Mutations in a nanobody designed against an FDX-ACB domain-containing protein

The target is an FDX-ACB domain-containing protein from Bacteroidota.

Target sequence: MQRDISFWVNGFVENQEGLWIEHNDFCEIVRELGGDLIESVSVIDRFQKQYKVSLAYRIIYRSNDRTLLNDEINQIQENIRSQISDRFNIELR

Starting nanobody sequence: QVQLQESGGGLVQPGSSLRLSCAASGFTFSHYLMHWVRQAPGKGPEWVSIINWNGRRTNYATSVKGRFSISRDNPSKTLYLQMNSLRPEDSAVYYCARKISGVPVDLGDLSKLYRGQGTQVTVSS

In silico complex, binder last:
């Protein structure tokens, strides 16, 4: 199952690999909140206006043991959305 | 019951240093991005600095960059602002601040932030 999250980043800075400087910390938080259901977290889009950068991340949910339900994944996704806005200097889209 | 309490302000001469502290309680401090905001008499609030939840990313207003340093100690739930090479234009009440969950951030409007009562910094010869 796939869910995307996008947001404006205030004060965008790149790391040495050209990703958002907080990319690794962001991925760590997503995996902490989603547990072993998180298969992958990746950037799928980057858009820049004069003073802002928007990023879109794709989260792939998977379980080898059971079928995942939409409502279950939607609840995890909403928790991720809520908690990242408290930790990072971003504005959810 | 979010509580923030600033301290460490005072009256100093230009070129002096001060270290401000902010004691946090009533929330999981280590889960939140934090700000310093200042307000001089008769002026609107001015953003000073930001630090992310784990302390690894910081930024500053251009007027203080190179002179001020924000830091945090998550085990002690304390935010700091080291202010060096103070100037008369740095005189203000300094607030530590946290966003209100579900409220869009507006650093120019103190009513949209959790903050303490502030600590006065006065730089005068």

All structures and effects on binding described here are computational predictions rather than measurements.

1. In R57N+K99R, the binder gives up an arginine resting against target I21 and E22 and a lysine grazing target S85 and D86. Predicted binding is essentially unchanged, so the starting design remains the incumbent. N57 hydrogen-bonds to target E22 and R99 to the backbone of target S85, gains that may merely offset the lost I21 contact.

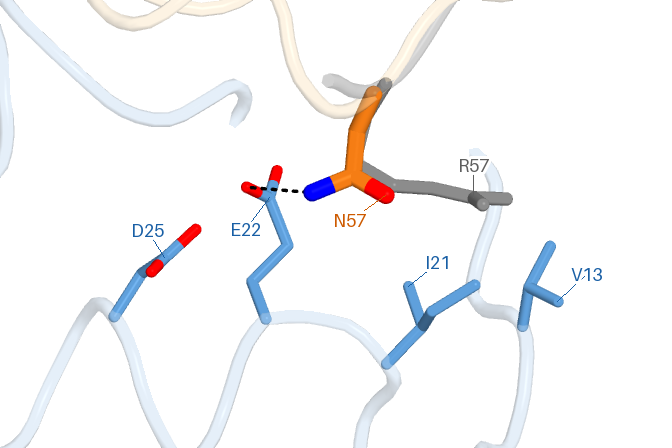
R57N beside target I21, E22 and D25, with the old side chain in gray, the new in orange and target residues in blue. Each close-up shows one of several predicted models, with close polar atoms joined by dashes; the text follows the consensus of the predictions, so the two can differ.

2. S101P replaces a CDR3 serine that hydrogen-bonds to target D86. The mutation is predicted to impair binding severely. No reliable complex emerges, perhaps because proline both removes the hydroxyl and restricts the loop's backbone.

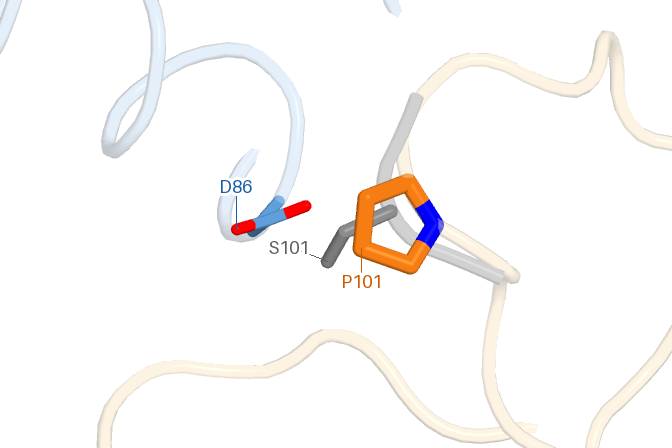
S101P with target D86.

3. R57H changes the CDR2 arginine lying against target I21 and E22. It is predicted to improve binding, and the variant becomes the incumbent. Histidine touches the same residues, so the contacts do not explain the gain, although a compact ring may be easier to hold in place than a flexible chain.

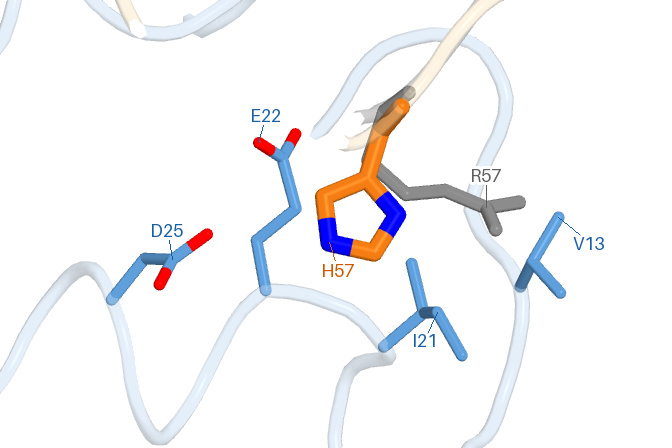
R57H near target V13, I21, E22 and D25.

4. H31N exchanges a CDR1 histidine that leans on target R87. Binding is predicted to be impaired. Asparagine keeps the contact and hydrogen-bonds to R87, which suggests that the histidine ring offers the arginine a surface that a small amide cannot match.

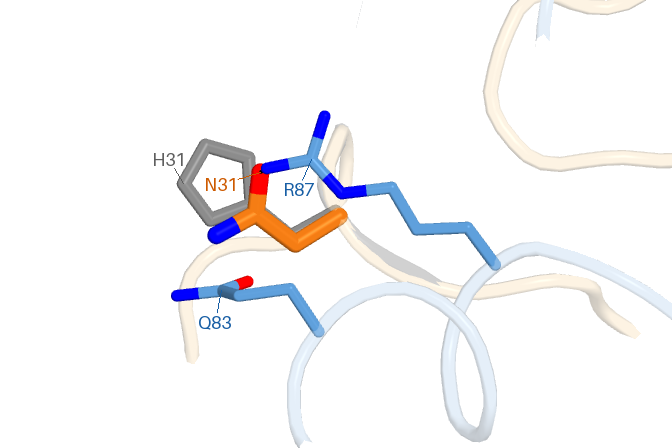
H31N with target Q83 and R87.

5. L33P+N52T alters a CDR1 leucine, which contacts target R87, F88 and N89 and shares a backbone hydrogen bond with target D86, and a CDR2 asparagine bonded to target E22. The pair is predicted to improve binding and joins R57H in the incumbent. P33 retains the R87 and F88 contacts without the backbone bond, while T52 simply rests against E22. Binder Y32 and K99 gain hydrogen bonds to target D86 and the S85 backbone, respectively, as binder W53 leaves F88 and binder H57 leaves E22. The loops may settle more favorably, but neither mutation can be credited alone.

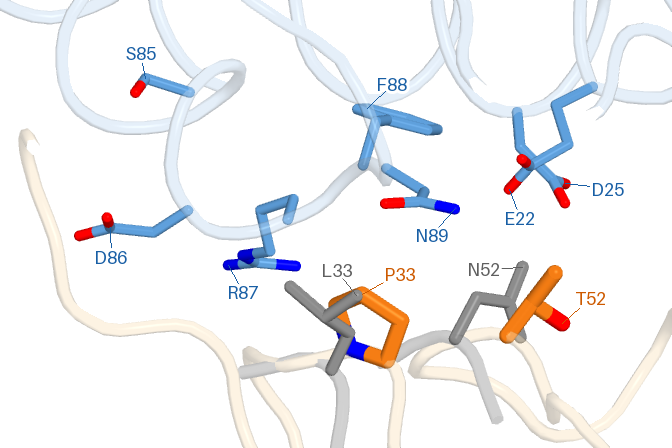
L33P+N52T among target E22, D25 and S85 through N89.

6. P33E+H57R replaces the proline beside target R87 and F88, along with the histidine that now contacts target I21 and bonds to its backbone. A large impairment of binding is predicted, and the binder cannot be placed with confidence. Since arginine was tolerated at position 57 earlier, a charged glutamate beside the hydrophobic F88 is the likelier cause, though it is not tested separately.

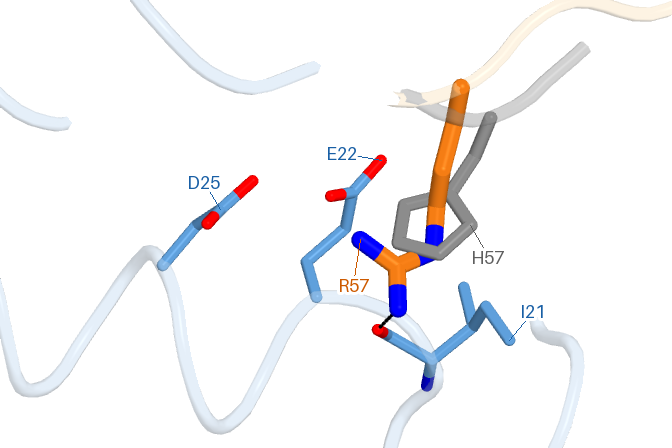
H57R with target I21, E22 and D25.

7. H35L+V105R changes residues with only faint contacts: binder H35 with target N89, and binder V105, in CDR3, with target N10, N89 and E91. The variant is predicted to impair binding greatly. L35 has no persistent partner, R105 makes a backbone hydrogen bond with N10, and binder P33 loses target F88. Either original residue may help shape the binding loops.

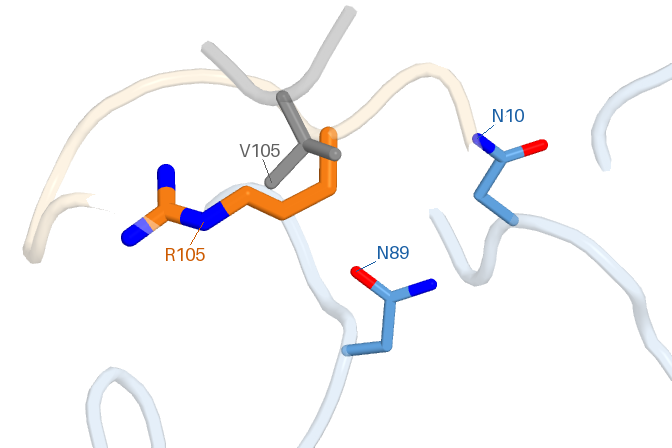
V105R beside target N10 and N89.

8. T52Y+N54G modifies CDR2 where threonine meets target E22 and asparagine hydrogen-bonds to target D25. Together the mutations are predicted to impair binding sharply. With no dependable structure, the cause is uncertain: tyrosine may crowd the site, while glycine removes the side chain that engaged D25.

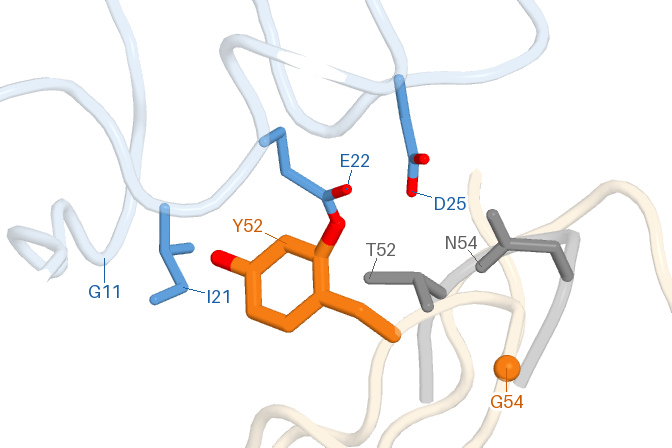
T52Y+N54G near target I21, E22 and D25.

9. T52Q lengthens the binder side chain lying against target E22. This is predicted to impair binding, even though glutamine hydrogen-bonds to target E22 and D25. Those bonds may not repay the cost of ordering a longer side chain and stripping water from the acids.

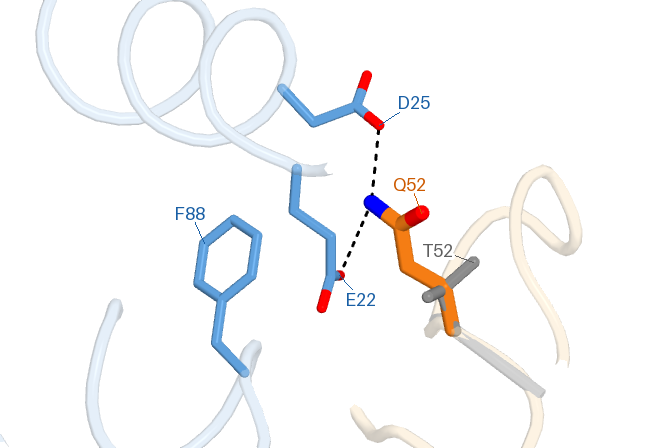
T52Q with target E22, D25 and F88.

10. N59P substitutes a CDR2 asparagine that only brushes target V13. Predicted binding is severely impaired. Proline makes no lasting contact, but so marginal a loss hardly explains the result; distortion of the binder's backbone is more plausible.

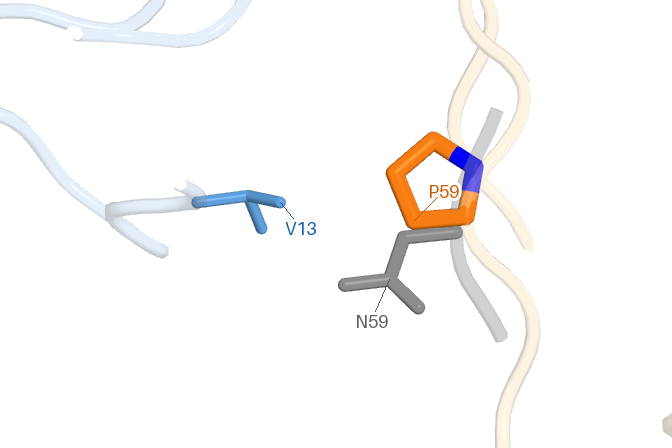
N59P beside target V13.

11. N54K puts lysine in place of the binder asparagine bonded to target D25. The change is predicted to impair binding substantially. Lysine forms a salt bridge with target E28 instead, binder W53 regains target F88, and binder H31 loses a hydrogen bond that it makes to target R87 in the incumbent. A complementary charge apparently cannot substitute for the short, well-placed bond to D25.

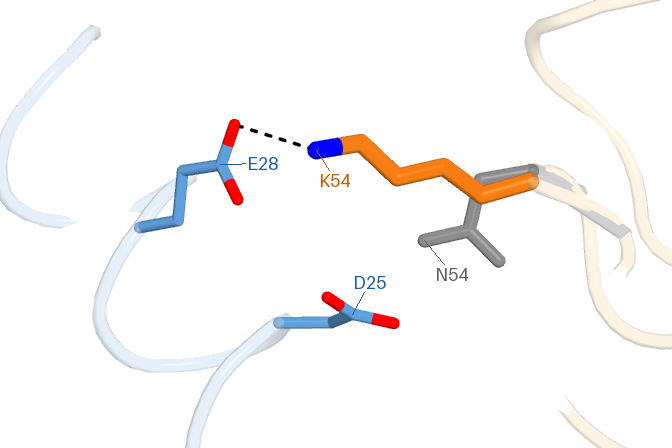
N54K with target D25 and E28.

12. L107P changes a CDR3 leucine that has no persistent contact with the target. Binding is predicted to improve, and the mutation is carried forward. Proline is likewise out of contact, but binder K99 gains a hydrogen bond to the backbone of target F88, and binder P104 now meets target N10 and N89. The effect is probably indirect, with proline favoring a loop shape that fits this surface.

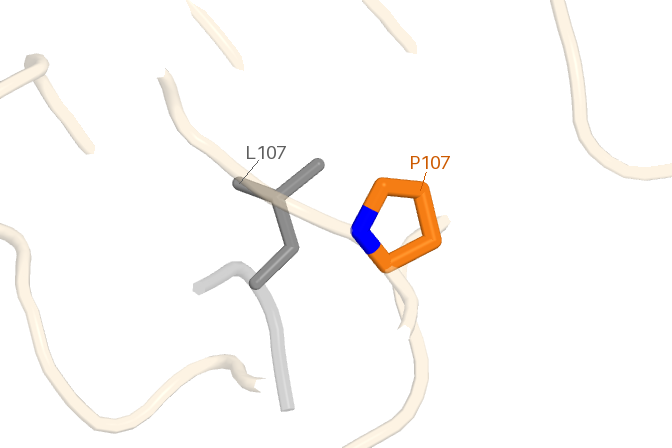
L107P, with the old binder laid onto the new pose and no target residue near enough to draw.

13. H31N+P33N replaces the histidine that touches and bonds to target R87 and the proline against target R87 and F88. The combination is predicted to impair binding heavily, and yields no trustworthy pose. H31N was already unfavorable alone, and losing proline's rigid, nonpolar ring may compound the damage.

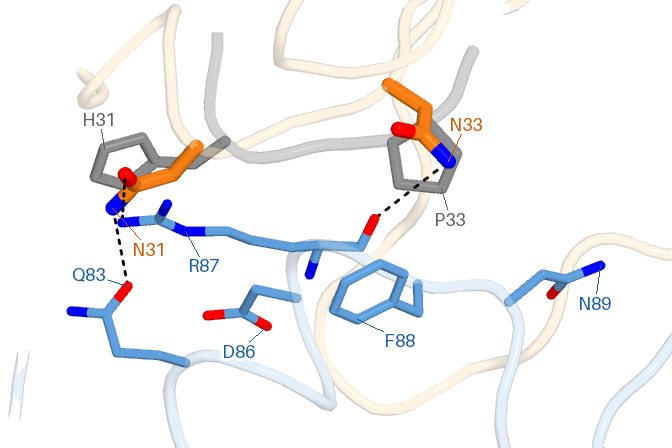
H31N+P33N near target Q83 and D86 through N89.

14. Y32F removes the hydroxyl from a CDR1 tyrosine that lies against target D86 and hydrogen-bonds to it. Binding is predicted to stay about the same, and the incumbent keeps tyrosine. Phenylalanine preserves the packing without the bond, suggesting that the hydroxyl contributes little.

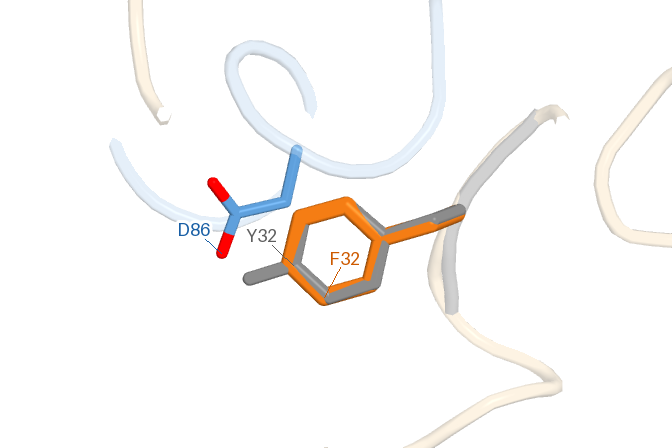
Y32F with target D86.

15. P104E replaces the CDR3 proline nestled against target N10, N89, I90 and E91. The mutation is predicted to impair binding. Glutamate forms a salt bridge with target K52 but keeps only E91 of its former partners, and the backbone bond of binder V105 shifts from N89 to E91. Lost packing and repulsion from E91 probably outweigh the new charge pair.

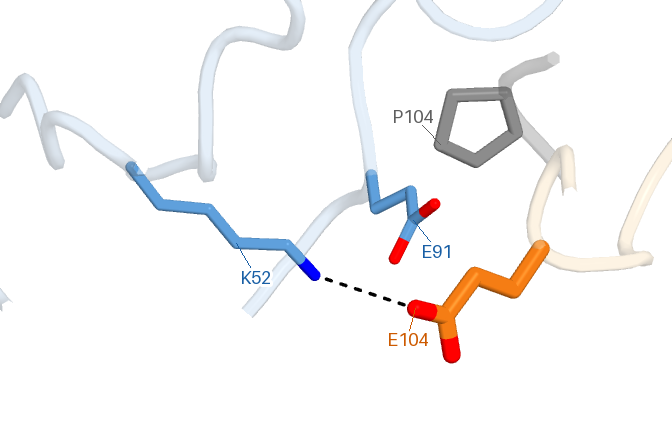
P104E with target K52 and E91, the old binder laid onto the new pose.

16. W53E+N54R exchanges the CDR2 tryptophan contacting target I29 and R87 and the asparagine bonded to target D25. A severe impairment of binding is predicted, with no credible docked arrangement. Glutamate may be repelled by the acidic target helix while forfeiting the aromatic packing, and arginine may share lysine's drawback at position 54.

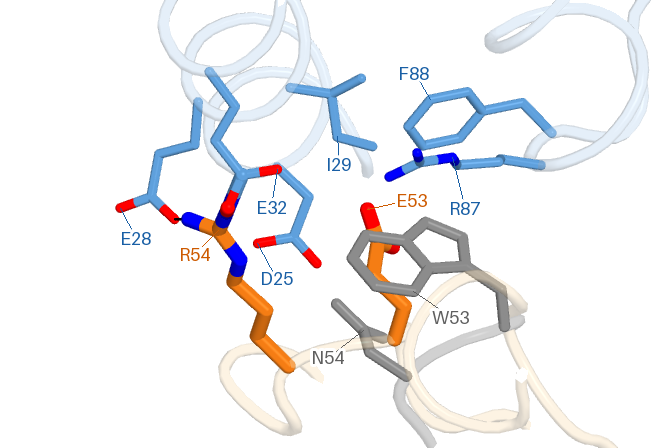
W53E+N54R among target D25, E28, I29 and R87.

17. Y32H+R56T alters the tyrosine bonded to target D86 and a CDR2 arginine that forms salt bridges with target D25 and E28. The variant is predicted to impair binding. H32 still touches D86 without the bond, whereas T56 scarcely reaches D25. Given the tolerance of Y32F, the lost salt bridges are the likelier cause, although the two mutations are not separated.

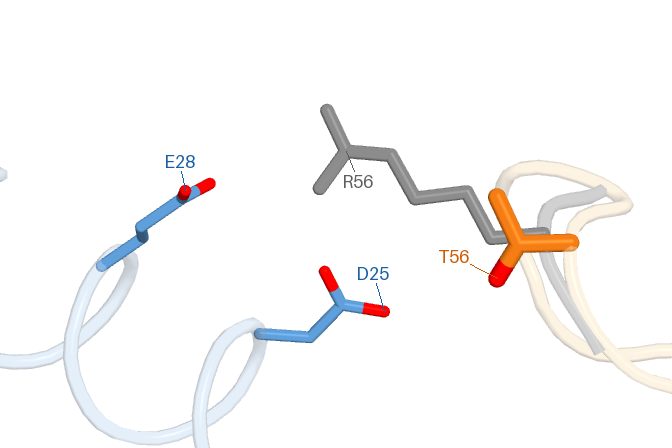
R56T with target D25 and E28.

The best design overall carries L33P+N52T+R57H+L107P and is predicted to bind far better than the starting nanobody, through a confidently modelled interface.

Final nanobody sequence: QVQLQESGGGLVQPGSSLRLSCAASGFTFSHYPMHWVRQAPGKGPEWVSIITWNGRHTNYATSVKGRFSISRDNPSKTLYLQMNSLRPEDSAVYYCARKISGVPVDPGDLSKLYRGQGTQVTVSS

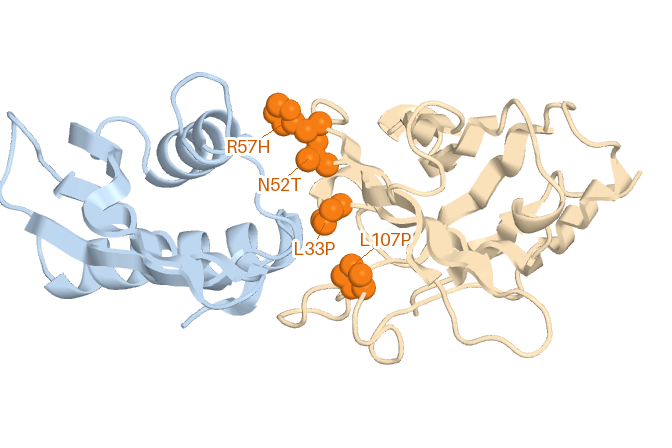
The whole final complex, with the target in pale blue, the binder in pale orange and side chains that differ from the start as orange spheres.

The predictions favor a binder that covers two neighboring parts of this target. Along target S85 to E91, they favor rings in CDR1: histidine at 31 against R87, tyrosine or phenylalanine at 32 against D86, and proline at 33, introduced together with T52, against R87 and F88. From CDR3, K99 bonds to the target backbone, S101 bonds to target D86, P104 supplies uncharged packing beside target E91, and V105 makes a backbone bond with target N89. Proline at 107 appears to support this loop from outside the interface.

Across target I21 to I29, the favored CDR2 has a small threonine at 52, tryptophan at 53 over target I29, a short hydrogen-bonding asparagine at 54, arginine at 56 for target D25 and E28, and histidine at 57 against target I21.

The predictions disfavor longer side chains at binder positions 52 and 54, asparagine at 31, proline at 59 or 101, and glutamate at 104. Paired mutations also cast doubt on glutamate at 33 or 53 and on changing H35 and V105 together. Throughout, they tend to favor close fit and loop shape over an added hydrogen bond or salt bridge.